Reshaping a nanobody against a bacterial MarR regulator

The target, a MarR family transcriptional regulator: MNSSMALSALFLDIFRANALLVAAGDQLVAPLGLTSARWQVLGTVAMAPAPQPVAHIARDMGLARQSVQRLVNELVEAGLVELRENPHHRRSKLVCLTDQGRQAVASIHKLQRPWVDGLATGLDSEKIAIAAEVLQTLRQRLAQSTDESSD

The starting binder, a 126-residue nanobody: QVQLVESGGGLVQAGGSLRLSCAVSGRIIGIPNEGWFRQAPGKEREFVATISSSSDSTLYADSVKGRFTISRDTAKNMVFLQMNSLKIEDTALYYCAVQVLLDFFSTPDEDGLTYWGQGTQVTVSS

Modelled complex:
């Protein structure tokens, strides 16, 4: 099998693995009253180096602003995030974790660790690193194509 | 282990420019976001700029927007911060940082994978 055929087959496996990971994520966080979508927004907020408005969160996630706004509103209603005034940009509010939000993230991590450990059983760490290198190269090449269209 | 080495700091007059470089070595598994942070004496470390590896989108602190530009050379594993129109208030120790995000399972707990360099000093004089 040449590299092009192998890569094409890998694309199909990436799509299938993504679907299964989303479904597994939903099951994993369901006891916390969360979905994979809410979890991803919550995680993006938690990992950000500074509070961000919804527009920045959506761009970073590659999602429509309207979809992220709905998820943020649900997280606000659940008490996991709050909106604060943006002193530098009055049109947009900053999405910030609450104390309850930080605890929810910690709870997700505790659920995730044994689940990932189970999946990793019998997997060779060197093979994982090689797969990651391939995926990083693909992401970079695809991002470069987008960058060139912006010039 | 992952290592981050900053360079390009120094003394510059207000209104001048500097270009900071960060060499990233070691194996990083996951989707990295690269960034620059700074710490002035007696102050907390603060965010300056970040670039997303997934979308190449950039984010800047308001105090530097329009003056600083973050960029990446992925072939060389280098991250850069071009600093123009420097002000005395920009004087600080500047740190390169890499934060690894895991899709669906990104956790911001205290054990999250953030790598820091040792810092490079930028001093802006009048």
């Amino acid at each position: 099998m040449n590299s092009s055929m192998a890569l094409s087959a890998l694309f199909l496996d990436i799509f299938r693995a993504n679907a299964l990971l989303v479904a597994a994520g939903d099951q994993l966080v369901a006891p916390l009253g969360l979905t994979s979508a809410r979890w991803q927004v919550l995680g993006t907020v938690a990992m950000a180096p500074a509070p961000q408005p919804v527009a920045h969160i959506a761009r970073d996630m590659g999602l429509a602003r309207q979809s992220v706004q709905r998820l943020v509103n649900e997280l606000v209603e659940a008490g996991l995030v709050e909106l604060r005034e943006n002193p530098h940009h009055r049109r947009s509010k900053l999405v910030c974790l609450t104390d309850q939000g930080r605890q929810a993230v910690a709870s997700i991590h505790k659920l995730q660790r044994p689940w990932v450990d189970g999946l990793a059983t019998g997997l060779d760490s060197e093979k994982i690193a090689i797969a990651a290198e391939v995926l990083q190269t693909l992401r970079q090449r695809l991002a470069q194509s987008t960058d060139e269209s912006s010039d | 282990q992952v290592q981050l080495v900053e360079s390009g700091g120094g003394l510059v007059q207000a209104g001048g420019s500097l270009r900071l470089s960060c060499a990233v070595s070691g194996r990083i598994i996951g989707i990295p976001n690269e960034g620059w942070f700074r710490q002035a004496p007696g102050k907390e470390r603060e965010f300056v700029a970040t670039i997303s590896s997934s979308s190449d989108s950039t984010l800047y602190a308001d105090s530097v927007k329009g003056r600083f530009t973050i960029s990446r050379d992925t072939a060389k594993n280098m991250v850069f911060l071009q600093m123009n129109s420097l002000k005395i208030e920009d004087t600080a120790l500047y740190y390169c940082a890499v934060q690894v995000l895991l899709d669906f399972f990104s956790t911001p707990d205290e054990d999250g994978l953030t790598y820091w360099g040792q810092g490079t000093q930028v001093t802006v004089s009048s």

The site was mostly helical. The nanobody's CDR1 lay against target Glu126, Ala129, Glu133 and Arg139, its CDR2 near target Asp60, and its CDR3 across target Trp39, Met47 and Gln112. Its framework met a target loop at Pro49 and Ala50. Numbering is sequential along each chain. Every structure and binding outcome here was computed, not measured.

The first variant, S57F/F104W, was predicted to bind less well than the start. In CDR2, Ser57 had only grazed target Arg59, while Phe104 in CDR3 had rested against target Trp39 and Gln40. The variant could not be placed reliably, so its contacts offered no explanation. The start remained the running best.

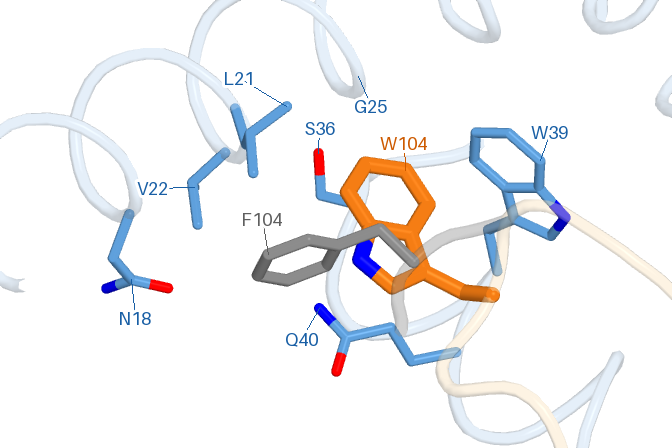
F104W near target Trp39 and Gln40, with the old side chain gray, the new one orange and target residues blue. Throughout, dashed lines are the polar contacts of just the one model drawn; the text goes by what most predictions agree on, which may be fewer bonds.

With D103L, predicted binding went up. Asp103 in CDR3 had held no stable contact, whereas leucine lay against target Gln112, and binder Leu59 also reached target Pro49. A nonpolar side chain probably suited this spot because burying a charge without a partner is costly. This became the running best.

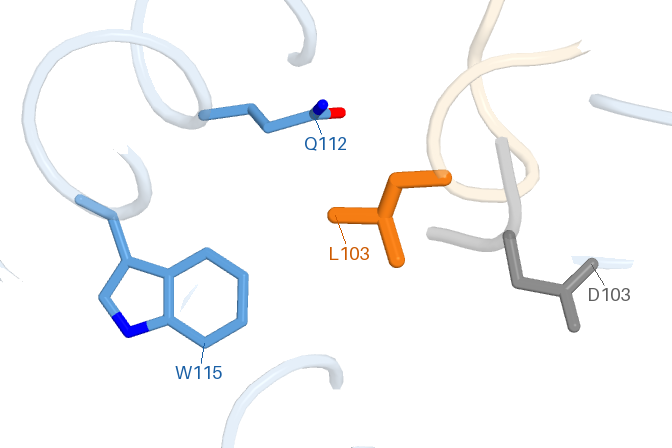
D103L beside target Gln112 and Trp115, with the old binder laid onto the new pose.

S52Q/S53V/D56G, all in CDR2, came out as about neutral for predicted affinity. The longer Gln52 hydrogen-bonded to the backbone of target Asp60, which serine had only brushed. Val53 lost a faint touch on target Arg139, and position 56 stayed unengaged. CDR3 gained a backbone hydrogen bond but gave up some packing, so the changes may have cancelled. None was kept.

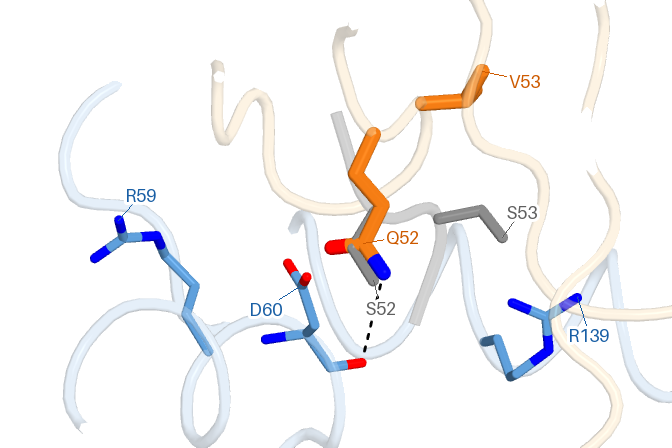
S52Q and S53V near target Arg59, Asp60 and Arg139.

When T50W/F105Y/P108W was applied, modelled binding strengthened. In CDR2, Trp50 lay against target Pro49, which threonine had scarcely reached, and aromatic rings generally pair well with proline. In CDR3, position 105 traded target Trp39 and Ile108 for Gly43 and Met47, where glycine's lack of a side chain can leave room for a ring. Trp108 made no lasting contact, replacing a proline that had skimmed target Ala46 and Met47. All three were carried forward, sharing the credit.

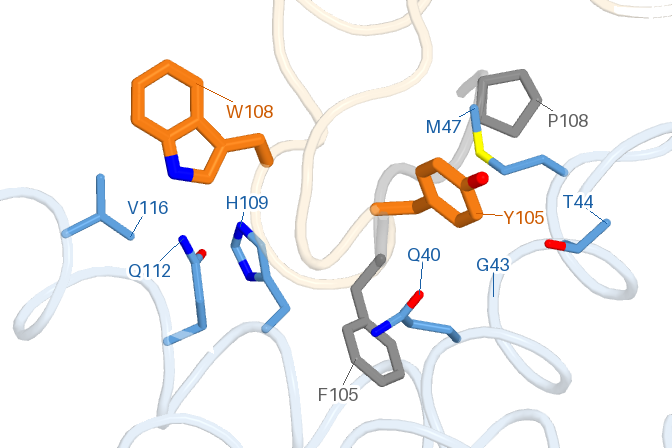
F105Y and P108W, with target Gln40, Gly43, Thr44, Met47 and Gln112.

As far as predicted binding went, S54F/L102S was beneficial. Ser54 in CDR2 had hydrogen-bonded to the backbone of target Asp60, while phenylalanine covered both Asp60 and Gly62, a broader contact that may have outweighed the bond. In CDR3, Ser102 just reached target Met47 where leucine had been idle, and Phe104 picked up target Val116. The pair joined the running best.

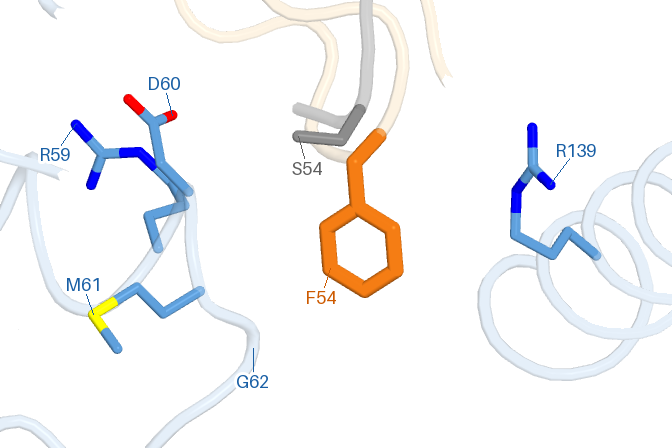
S54F beside target Asp60, Met61 and Gly62.

With Q99I/L101P in CDR3, the binder was expected to bind worse. Isoleucine lost the packing and hydrogen bond that Gln99 had made with target Met47. Pro101 still met that methionine, as leucine had, but proline restricts the backbone and may have strained the loop. The pair was dropped.

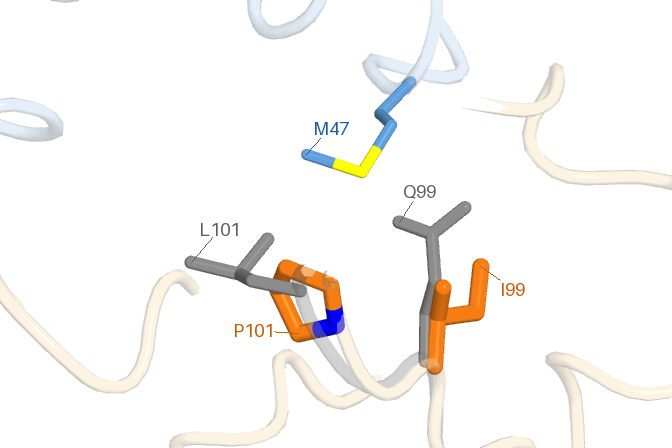
Q99I and L101P near target Met47.

Binding-wise, the double reversion F54S/W108P was impaired in the prediction. Ser54 only grazed target Asp60 and Arg139, giving up the ring's cover of Asp60 and Gly62. Pro108 regained a light touch on target Ala46 and Met47, where tryptophan had held nothing. This fitted a useful role for Phe54 without isolating it, and both aromatics stayed.

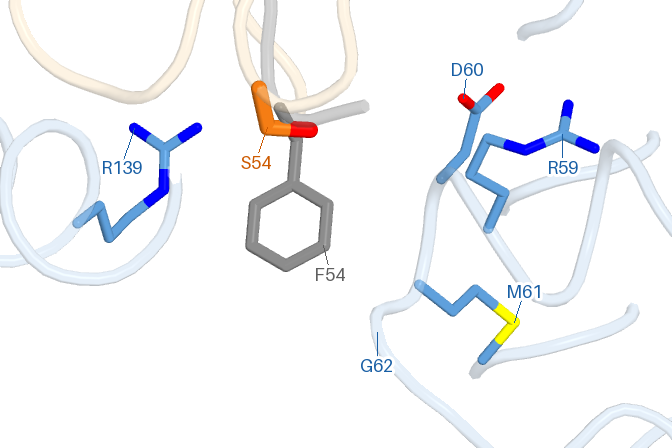
F54S near target Asp60, Gly62 and Arg139.

Predicted binding rose with P32I/Q99I. Position 32 in CDR1 had no persistent target contact before or after, and Ile99 again gave up the bond and packing with target Met47, so the contacts did not explain the gain. Evidently that bond was dispensable here, which pointed to Pro101 as the likelier problem in the earlier pairing. This variant became the running best.

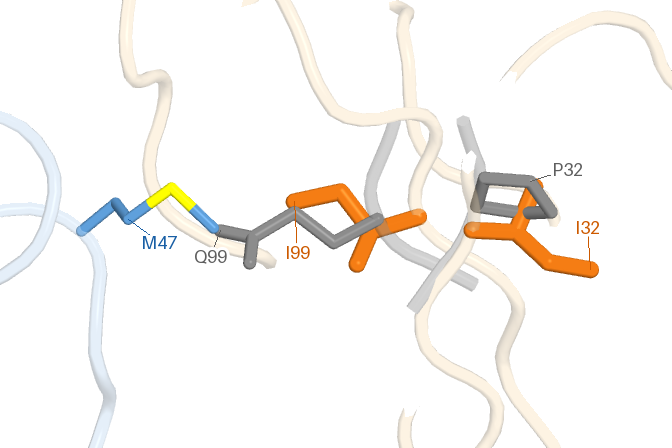
P32I and Q99I, with target Met47.

G30M/Y105H was flagged for a large predicted loss of affinity. Tyr105 had spread over target Gln40, Gly43, Thr44 and Met47, but the smaller, more polar histidine held none of them, suggesting that this patch favors a larger, more hydrophobic ring. In CDR1, position 30 exchanged a faint touch on target Arg139 for one on Ala132. The binder also shifted, breaking the salt bridge between its Arg27 and target Glu133. Neither substitution was kept.

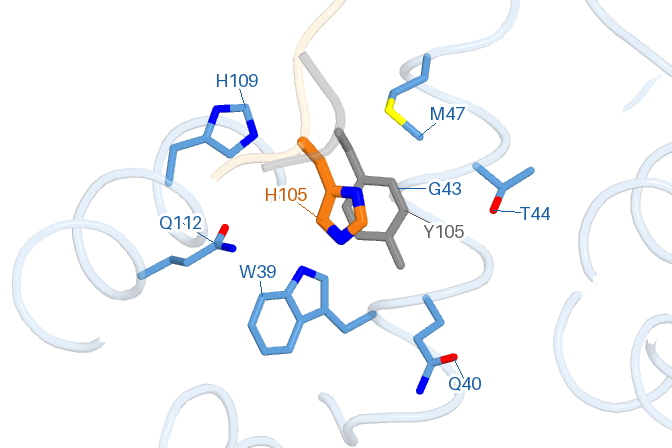
Y105H near target Gln40, Gly43, Thr44 and Met47.

Under S55I/T107W, the modelled interaction weakened sharply. In CDR2, Ile55 still leaned on target Arg59 but had no hydroxyl for serine's hydrogen bond to Asp60, and binder Phe54 lost that aspartate too. In CDR3, Trp107 went well beyond threonine's light touch, hydrogen-bonding to the backbone of target Ala46 and Met47 and lying along Met47 to Pro49. Those additions apparently could not offset the losses, and the variant was discarded.

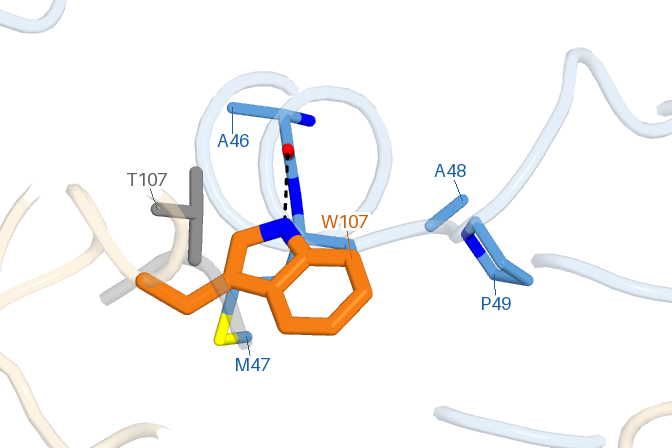
T107W beside target Ala46, Met47, Ala48 and Pro49.

For predicted binding, F54W/S57M in CDR2 was detrimental. Trp54 kept target Asp60, traded Gly62 for Arg139 and hydrogen-bonded to the backbone of Arg59. Met57 lay against target His56 and Arg59 but lacked serine's hydrogen bonds to His56 and Asp60. Binder Ser55 also lost its bond to Asp60, so a broken polar network was a plausible cause. The running best stood.

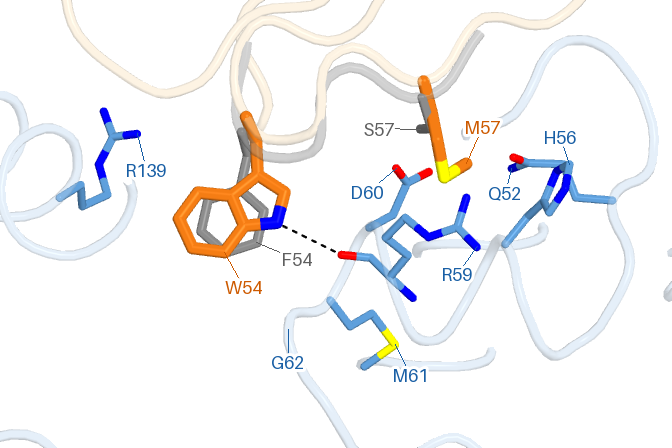
F54W and S57M around target His56, Arg59, Asp60 and Arg139.

With I31R/W50T/D56G, the binder was expected to bind far worse. Ile31 in CDR1 had rested on target Arg139. Arginine did too, and hydrogen-bonded to the backbone of target Asp60, but it brought like charges together, probably at a cost. Thr50 retained little of tryptophan's contact with target Pro49, while position 56 remained idle. All three were dropped.

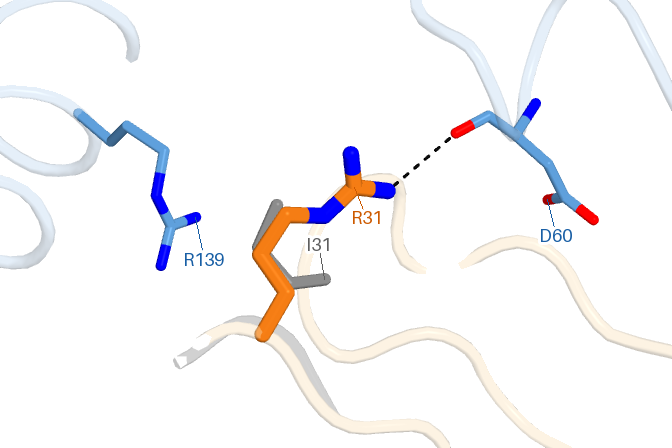
I31R near target Asp60 and Arg139.

Binding-wise, L101P/T107D in CDR3 was badly impaired in the model. Pro101 again preserved leucine's contact with target Met47, while Asp107 lost threonine's slight contact with Ala46 and Met47. Binder Leu103 also lost a backbone hydrogen bond to target Gln112, consistent with a distorted loop, though either substitution could have been responsible. Neither was kept.

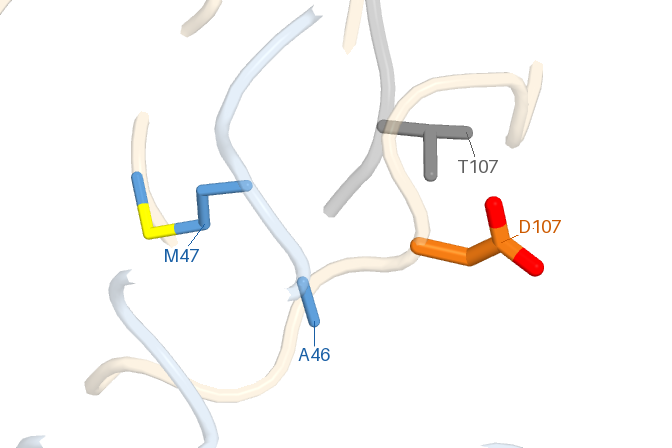
T107D near target Ala46 and Met47.

Predicted binding fell steeply with I29T/S52D/L103I. In CDR1, the smaller Thr29 kept target Ala129 but lost Ala132. Asp52 pressed a negative charge against target Asp60, a likely repulsion that neither serine nor glutamine had posed. Ile103, branched closer to the backbone than leucine, lost the hydrogen bond to target Gln112, and binder Phe104 lost its own to His109. The running best was unchanged.

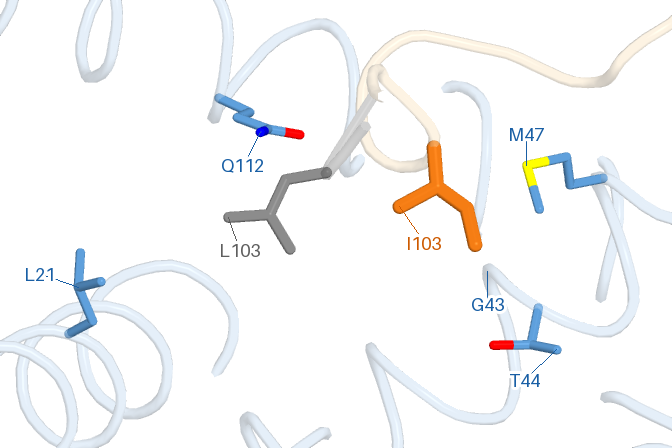
L103I, with target Leu21, Met47 and Gln112.

R27H/F54R drew a prediction of much lower affinity. In CDR1, Arg27 had formed salt bridges with target Glu126 and Glu133, whereas the shorter, mostly neutral histidine merely touched Glu133. Arg54 packed against target Asp60 and hydrogen-bonded to its backbone, but formed no salt bridge and lacked phenylalanine's contact with Gly62. Binder Ser57 also lost its bond to Asp60. The variant was set aside.

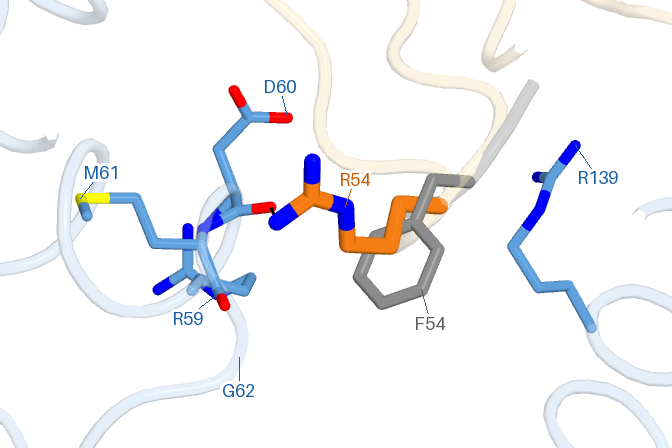
F54R near target Arg59, Asp60 and Gly62.

The best design overall carried P32I/T50W/S54F/Q99I/L102S/D103L/F105Y/P108W. It was predicted to bind far better than the start, with a confidently modelled interface.

Its sequence: QVQLVESGGGLVQAGGSLRLSCAVSGRIIGIINEGWFRQAPGKEREFVAWISSFSDSTLYADSVKGRFTISRDTAKNMVFLQMNSLKIEDTALYYCAVIVLSLFYSTWDEDGLTYWGQGTQVTVSS

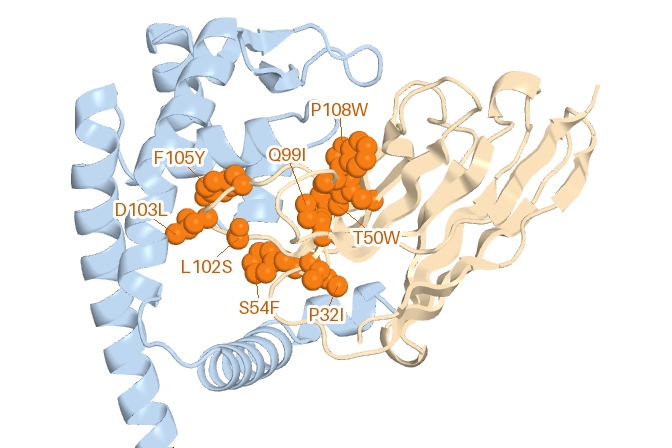
The whole final complex, with the target pale blue, the binder pale orange and side chains that differ from the start as orange spheres.

The predictions favored a binder that engaged this target with all three loops, although most substitutions were judged in groups. In CDR1, they favored a long positive side chain at 27 for target Glu126 and Glu133, and hydrophobic ones at 29 and 31 for target Ala129, Ala132 and Arg139. Around CDR2, they favored Phe47, Trp50 and Leu59 against the target's Pro49 loop, Phe54 over target Asp60 and Gly62, and small hydroxyl-bearing residues at 55 and 57 for Asp60. In CDR3, they favored Leu101 and Tyr105 around target Met47, Leu103 and Phe104 along the helix bearing target Gln112, and Trp108, which finally reached target Pro49. They argued against like charges facing target Asp60 or Arg139, proline at 101, histidine at 105, tryptophan or aspartate at 107, and trading the hydrogen bonds of Ser55 and Ser57 for bulk.